# Designing an antibody against a DUF3887 domain-containing protein

The target is a DUF3887 domain-containing protein from unclassified Geomicrobium: MKHWVLIGIVTSLLLTGCQEQGSVNLSEAERFIDRMQSGEFKEAAEQISVDLKAHISPELIEDAWVTANERYGNVLQYDYVNTKFEDGFETIYFHGTVTDMQRLVSVSFNEQDDVIGFHFTHEE

The starting antibody Fv, numbered sequentially along each chain: VH: EVQLVESGGGLVQPGRSLTLSCGASGFTFILSDMHWVRQAPGKGLEWVSGISGVLGTKGYADSVKGRFIISRDNAKNSLYLHMRSLTAEDTALYYCAKEPGDLWITSFELEYWGQGTLVTVSS VL: QSVLTQPPSVSAAPGQKVAISCSGSTSNIGIHEVSWYQQFPGTAPKLLLYDNSKRPSGIPDRFSGSKSGTSATLGITGLQTGDEAVYFCSTAEIGEYKALFGGGTKLTVL

Predicted complex (target, then binder):
């Protein structure tokens, strides 16, 4: 079952003529980013798919986060942009605020609603 | 220390196929975006193909789309470029390159490069 | 014929400064950050600048970069004969897993 706590939101979108796609994992994506920002890397790692946990430790997630912040500046806040569905994956995009520019941050989910990707790119 | 070692180049006839390999070490390979960049003799750099870490999302330059296939073997820490229907325009030194970091950063900033392997397509 | 346009060559005397331009479009430089690479004859390219203007460790501050609109500029001050190389700009294309390189600019220090 891929719908959760936001059933009311999906119903509302349907009533408005179904022009917009709802996000299945928006709250989980926000939680993943919040955990990264708060240093809760063990908790962030629990959101990652079972297949990937064998390769991705909480320490590796922390090192990646620290490296990204050192290289591109600290991500202080983020705002939802949109959601894309491709080939059975859901990718949720955010604008992350870094110094004087925004960055595109995305979290990707498989069909089991597990985190399988996190991307950190540039956008003006 | 990150190391990237390309191999598999050589002389091939037009219309034939060739597979390039890149052996990688010094980082967590499955998490890293990997790229092939080529340089024809006396010419500039051309991004050829890339493959993301984890998801394995693939991209190709228009000049090779439909003819080249990028792949990776995460158990062997190896990146491959399967080249088919080769022409003289594919003659180049082919570099393996890695983006910085070991986790899900897609920046197209190629910080680590191998030495290259030469492919010559000639009759 | 590169999607990103650079002058084929520039030159200046030692101690002088140069600027190398890179012109793209709204679908690449206009929305993505620019990297610069330095390549000496017979060697692999080396990342010189990233994120428009940031220098990796070991790159001196006489190398600078900027981006405005759909164009980027690499600046080099205090030119040395050892700066003689080919310089490439690079960025991404919107909506695709795809990178682009400029055609390269040969810097001659005379």
């Amino acid at each position: 079952m891929k719908h959760w706590v936001l059933i009311g939101i999906v119903t509302s979108l349907l009533l408005t003529g179904c022009q917009e796609q709802g996000s299945v994992n928006l709250s989980e994506a926000e939680r993943f980013i919040d955990r990264m920002q708060s240093g809760e890397f063990k908790e962030a790692a629990e959101q990652i798919s079972v297949d990937l946990k064998a390769h991705i430790s909480p320490e590796l997630i922390e090192d990646a986060w620290v490296t990204a912040n050192e290289r591109y500046g600290n991500v202080l806040q983020y705002d939802y942009v949109n959601t894309k569905f491709e080939d059975g994956f859901e990718t949720i995009y955010f604008h992350g605020t870094v110094t004087d520019m925004q960055r595109l941050v995305s979290v990707s989910f498989n069909e089991q609603d597990d985190v399988i990707g996190f991307h950190f790119t540039h956008e003006e | 220390e990150v190391q990237l070692v390309e191999s598999g180049g050589g002389l091939v006839q037009p219309g034939r196929s060739l597979t390039l390999s890149c052996g990688a070490s010094g980082f967590t390979f499955i998490l890293s975006d990997m790229h092939w960049v080529r340089q024809a003799p006396g010419k500039g750099l051309e991004w050829v193909s890339g493959i993301s870490g984890v998801l394995g999302t693939k991209g190709y330059a228009d000049s090779v789309k439909g003819r080249f296939i990028i792949s990776r073997d995460n158990a062997k820490n190896s990146l491959y470029l399967h080249m088919r229907s080769l022409t003289a325009e594919d003659t180049a030194l082919y570099y393996c390159a890695k983006e910085p970091g070991d986790l899900w950063i897609t920046s197209f900033e190629l910080e680590y490069w191998g030495q290259g392997t030469l492919v010559t397509v000639s009759s | 014929q590169s999607v990103l346009t650079q002058p084929p060559s520039v030159s200046a005397a030692p101690g002088q400064k140069v600027a190398i331009s890179c012109s793209g479009s709204t679908s690449n430089i206009g929305i993505h950050e620019v990297s610069w690479y330095q390549q000496f004859p017979g060697t692999a390219p080396k990342l010189l600048l990233y994120d428009n203007s940031k220098r990796p460790s070991g790159i001196p501050d006489r190398f600078s970069g900027s981006k405005s609109g759909t164009s980027a500029t690499l600046g080099i001050t205090g030119l040395q004969t050892g700066d003689e190389a080919v310089y490439f700009c690079s960025t991404a294309e919107i909506g695709e897993y795809k990178a682009l390189f400029g055609g390269g600019t040969k810097l001659t220090v005379l």

All structures and outcomes here come from computation, not from experiment.

## The interface rim and heavy CDR3

Problem: Trial 1 makes heavy V54A + light I31T. Heavy V54 rests on target L52, and light I31 grazes target H122 and E123. Should the pair go into affinity maturation?

Solution: It is optional; predicted binding is about the same, so the starting design remains the baseline. Heavy A54 only brushes target L52, while light T31 and I94 meet target E124 in a shifted pose. Gains and losses may cancel.

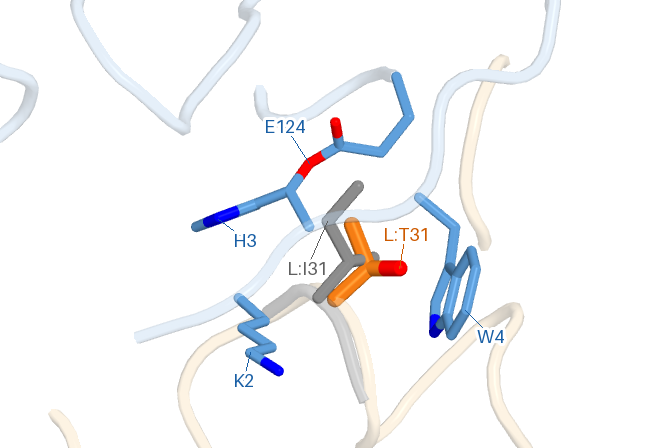
Light I31T near target W4 and E124, with the old binder laid onto the new pose, the old side chain gray, the new one orange and target residues blue. In every panel, a dashed line is a polar contact in that particular model; the text goes by what most predictions agree on, which may be fewer bonds.

Problem: Trial 2 makes heavy W104F+E111A. Heavy W104 touches target I48, I56, G117 and F118, with a backbone hydrogen bond to H119; heavy E111 forms a salt bridge with target R71. Is the variant predicted to hold on as well as before?

Solution: Yes, and even better in the model; it becomes the baseline. The pose shifts, and heavy F104 nestles among target M36, I61, A64, W65 and F118, hydrogen-bonding backbone to backbone with F120. Heavy A111 makes no lasting contact. The smaller ring may suit this hydrophobic pocket, though either substitution could explain the gain.

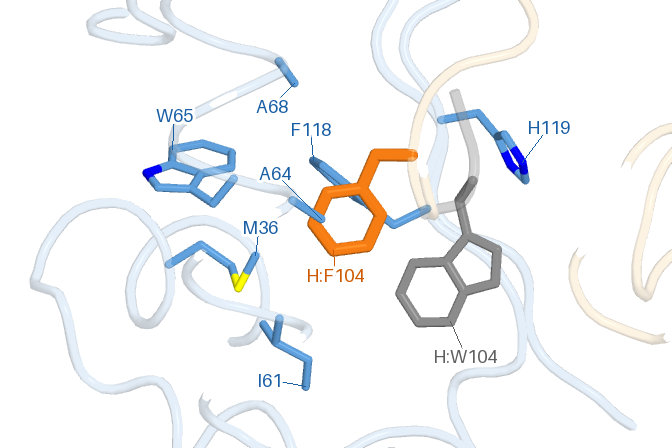
Heavy W104F among target M36, I61, A64, W65 and F118.

Problem: Trial 3 makes heavy F108L, at a position with no stable target contact. Is the variant expected to bind more tightly than the baseline?

Solution: No, predicted binding is essentially unchanged, and heavy F108 stays. The leucine only skims target H122, suggesting that this side chain contributes little directly.

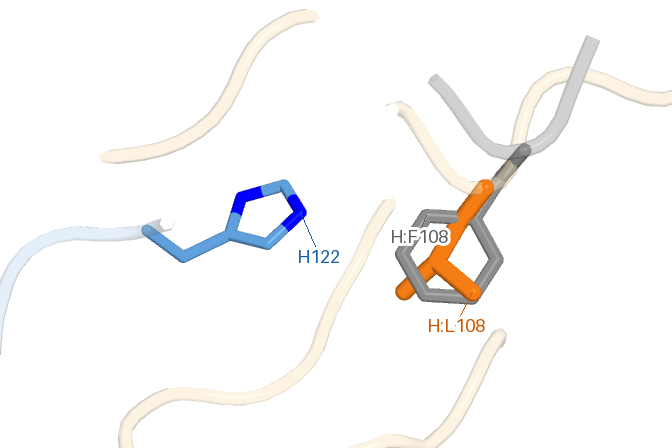
Heavy F108L beside target H122.

Problem: Trial 4 makes heavy F104V, replacing the ring that lies among target M36, I61, A64, W65 and F118. Should it go into affinity maturation?

Solution: No; it is predicted to undermine binding. No reliable pose emerges, but valine is probably too short to fill the pocket, hydrophobic though it is.

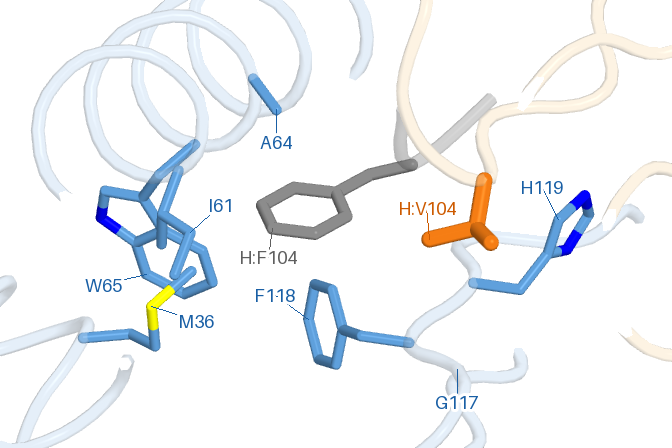
Heavy F104V with target M36, I61, W65 and F118.

## Around target I56 and R71

Problem: Trial 5 makes heavy L31M+L103F. Both leucines touch target I56, and heavy L103 also meets target A64. Does the modelled variant hold on as well as before?

Solution: No, it is predicted to hold on less well. Its placement is uncertain, so the new contacts are unknown. Longer or bulkier side chains may crowd target I56.

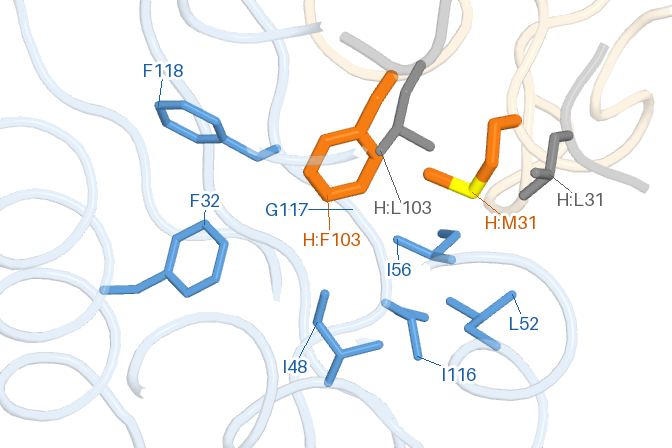
Heavy L31M+L103F near target I48, L52 and I56.

Problem: Trial 6 makes light D51K. This CDR2 aspartate lies against target R71 and forms a salt bridge with it. Is tighter binding predicted than for the baseline?

Solution: No; computed binding is weaker. Light K51 hydrogen-bonds to the backbone of target R71 but sits near target R103. Trading a salt bridge for repulsion between positive charges is the likely cost.

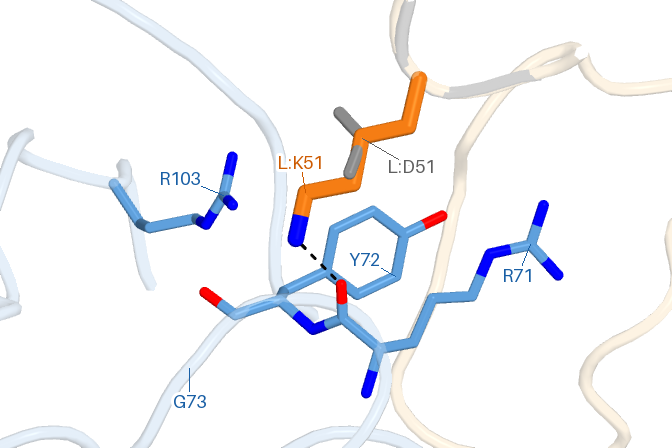
Light D51K near target R71 and R103, with the old binder laid onto the new pose.

Problem: Trial 7 makes heavy I30Q+I105N. Heavy I30 touches target H55, and heavy I105 lies against target A68, R71 and Y72. Do these belong in affinity maturation?

Solution: No; they are predicted to undermine binding severely. The complex cannot be modelled with confidence. Both substitutions put polar amides where hydrophobic side chains pack, and burying these without hydrogen-bond partners would probably be costly.

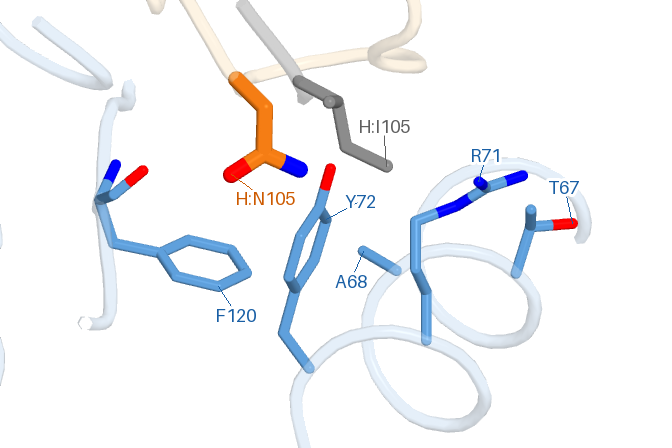
Heavy I105N with target A68, R71 and Y72.

Problem: Trial 8 makes heavy L31F+L103R, replacing the leucines that together cover target I56 and A64. Is the variant expected to keep its hold?

Solution: No, its predicted hold is far weaker, with no dependable pose. A charged arginine may suit this nonpolar patch poorly, and phenylalanine may crowd it; their effects cannot be separated.

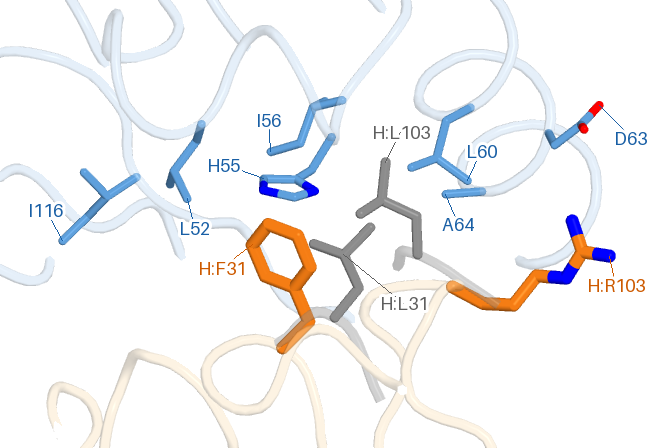
Heavy L31F+L103R near target I56, L60 and A64.

Problem: Trial 9 makes heavy G101Y, at a CDR3 glycine with no steady contact. Does the variant bind more tightly than the baseline in the model?

Solution: Yes, predicted binding is far tighter, and this becomes the baseline. Heavy Y101 lies on target T67 and hydrogen-bonds to R71. As the pose shifts, heavy L103 reaches target L60, heavy I105 trades target R71 for T67, and light E33 gains a salt bridge with target R71. The tyrosine probably helps both by filling unused space and by resettling the antibody.

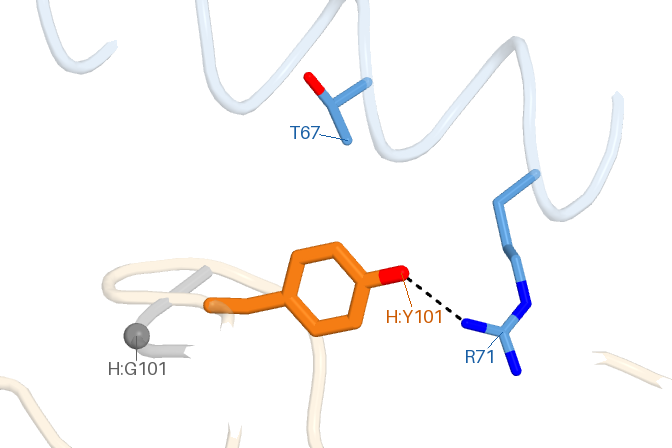
Heavy G101Y beside target T67 and R71.

## Heavy CDR3 and the light-chain loops

Problem: Trial 10 makes heavy L103F + light H32Y. Heavy L103 contacts target I56, L60, I61 and A64, while light H32 grazes target H122. Should the pair go into affinity maturation?

Solution: No; it is expected to weaken binding greatly. Light Y32 settles on target H122, but heavy F103 exchanges target I61 and A64 for I48. The pose shifts, and light E33 loses its salt bridge to target R71. The added bulk may push the antibody out of position.

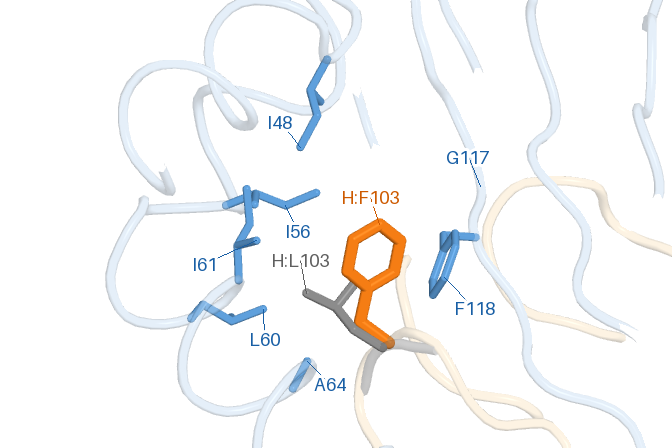
Heavy L103F among target I48, I56, L60, I61 and A64.

Problem: Trial 11 makes heavy Y101F+S107R. Heavy Y101 touches target T67 and hydrogen-bonds to R71, which heavy S107 just brushes. Is the predicted hold as good as before?

Solution: No, it is computed to be much weaker, and no trustworthy pose results. Phenylalanine lacks tyrosine's hydrogen-bonding hydroxyl, and the new arginine may repel target R71; either could be responsible.

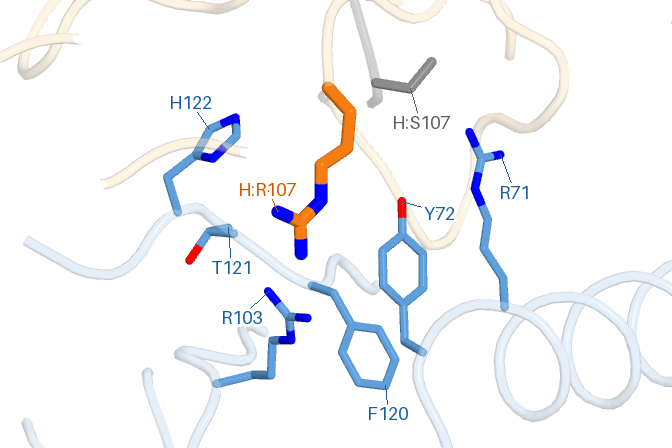
Heavy S107R near target R71, Y72 and R103.

Problem: Trial 12 makes heavy P100L + light I94T, both in CDR3 loops. Heavy P100 has no lasting contact, and light I94 skims target E123 and E124. Is the variant predicted to bind more tightly than the baseline?

Solution: Yes, it binds more tightly in the model and becomes the baseline. Heavy L100 still lacks steady contact, and light T94 skims the same glutamates. Light E33 now also packs against target R71, but the contacts do not clearly explain the gain.

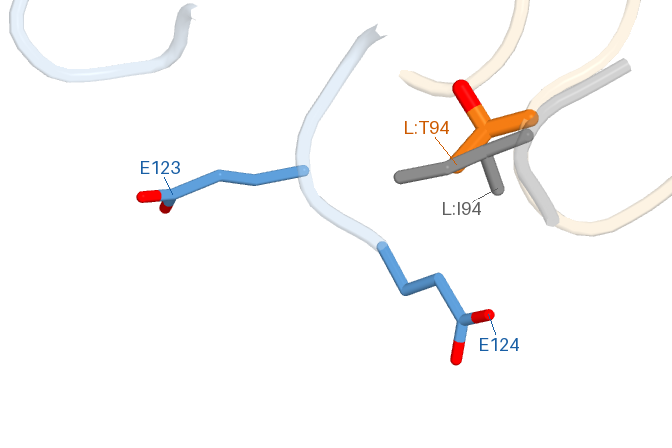
Light I94T beside target E123 and E124.

Problem: Trial 13 makes light I31Q+E33Y in CDR1. Light I31 rests on target H122, and light E33 lies against target R71 in a salt bridge. Should these enter affinity maturation?

Solution: No; predicted binding falls sharply. Light Q31 makes a backbone hydrogen bond with target H122, and light Y33 touches target R71 and bonds to its backbone. However, that arginine loses both this salt bridge and its hydrogen bond with heavy Y101, which probably outweighs the new contacts.

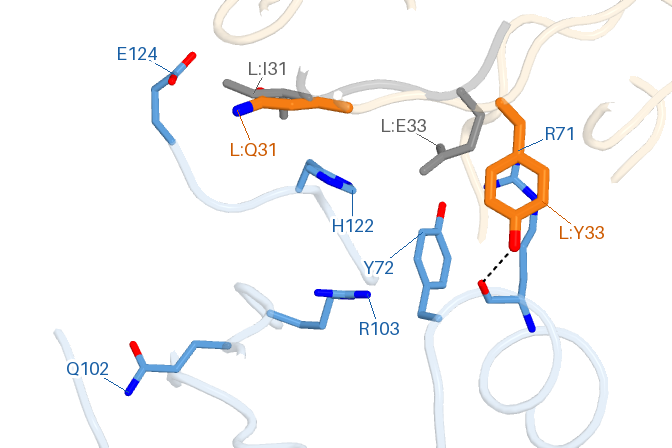
Light I31Q+E33Y near target R71 and H122.

Problem: Trial 14 makes heavy L103A + light I31F. Heavy L103 covers target I56, L60 and A64, and light I31 touches target H122. Does the modelled variant hold on equally well?

Solution: No, its predicted hold is weaker. Heavy A103 scarcely reaches target A64, and light F31 only grazes target Q102 and R103. Heavy F104 also loses target M36, W65 and its bond to F120, so the leucine may help seat its neighbor.

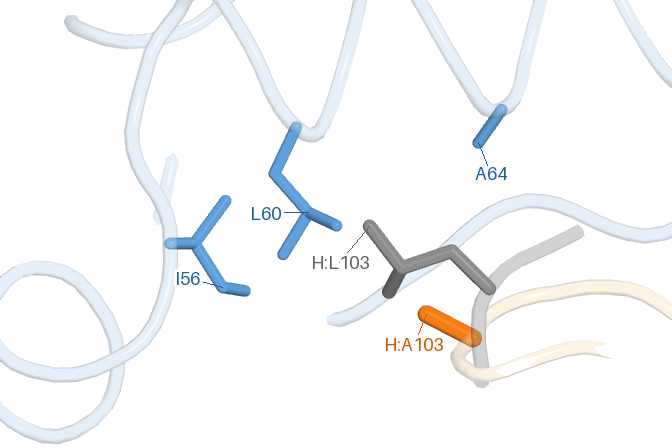
Heavy L103A with target I56, L60 and A64.

## The target surface from L52 to A64

Problem: Trial 15 makes heavy L103F+S107G. Heavy L103 sits on target I56, L60 and A64, while heavy S107 brushes target R71 and Y72. Is binding expected to be tighter than the baseline's?

Solution: No; predicted binding is weaker. Heavy F103 keeps target I56 and L60 but loses A64. Heavy G107 grazes target R71, which loses its hydrogen bond with heavy Y101. The ring may fit poorly, or glycine may loosen the loop.

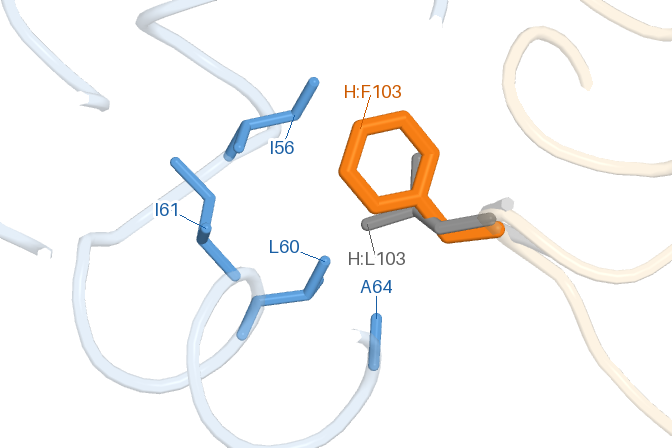
Heavy L103F near target I56, L60, I61 and A64.

Problem: Trial 16 makes heavy I30L+L31Y in CDR1. Heavy I30 touches target L52 and H55, and heavy L31 meets target I56. Should the pair go into affinity maturation?

Solution: No; it is predicted to undermine binding badly. Heavy Y31 contacts target H55, I56 and L60 and hydrogen-bonds to the H55 backbone. Yet heavy L30 keeps only target H55, heavy T28 loses it, and light E33 no longer packs against target R71. The ring may displace its neighbors, though the contacts hardly explain so large a drop.

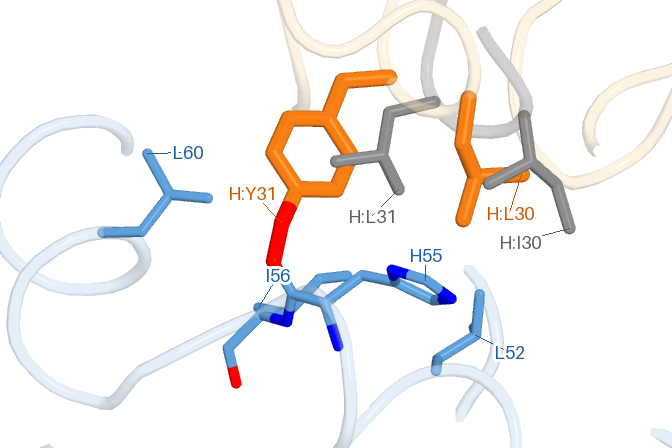
Heavy I30L+L31Y with target L52, H55, I56 and L60.

## The whole interface

The best design comes from trial 12 and carries heavy P100L+G101Y+W104F+E111A and light I94T. It is predicted to bind far better than the start, with a confidently modelled interface.

Its sequence: VH: EVQLVESGGGLVQPGRSLTLSCGASGFTFILSDMHWVRQAPGKGLEWVSGISGVLGTKGYADSVKGRFIISRDNAKNSLYLHMRSLTAEDTALYYCAKELYDLFITSFELAYWGQGTLVTVSS VL: QSVLTQPPSVSAAPGQKVAISCSGSTSNIGIHEVSWYQQFPGTAPKLLLYDNSKRPSGIPDRFSGSKSGTSATLGITGLQTGDEAVYFCSTAETGEYKALFGGGTKLTVL

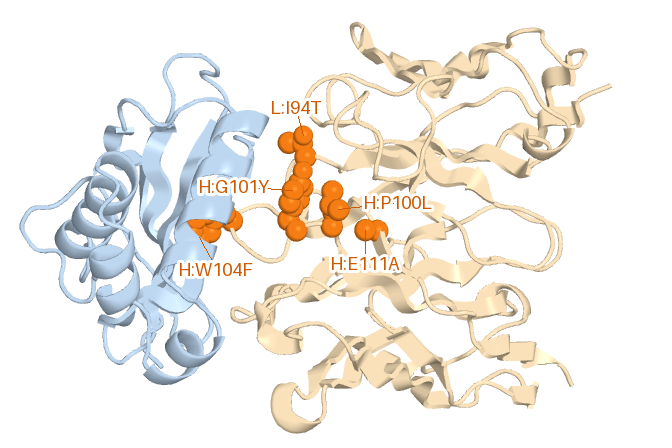
The final complex, with the target pale blue, the binder pale orange and side chains that differ from the start as orange spheres.

The predictions favor a hydrophobic core built on heavy CDR3. Heavy F104 fills the pocket of target M36, I61, A64, W65 and F118, heavy L103 covers target I56, L60 and A64, and heavy I105 lies on target T67, A68 and Y72. Aliphatic heavy I30, L31, V54 and L55 extend this surface toward target L52, H55 and I116.

Around target R71, they favor a hydrogen-bonding tyrosine at heavy 101 and acidic partners at heavy E109, light E33 and light D51. Heavy 108 appears more tolerant, accepting leucine.

They disfavor shrinking heavy F104 to valine or reversing the charge of light D51. Paired substitutions, whose members cannot be judged separately, also argue against resizing or charging heavy L103, enlarging heavy L31, making heavy I30 and I105 polar, placing arginine at heavy 107, or removing the polar partners of target R71.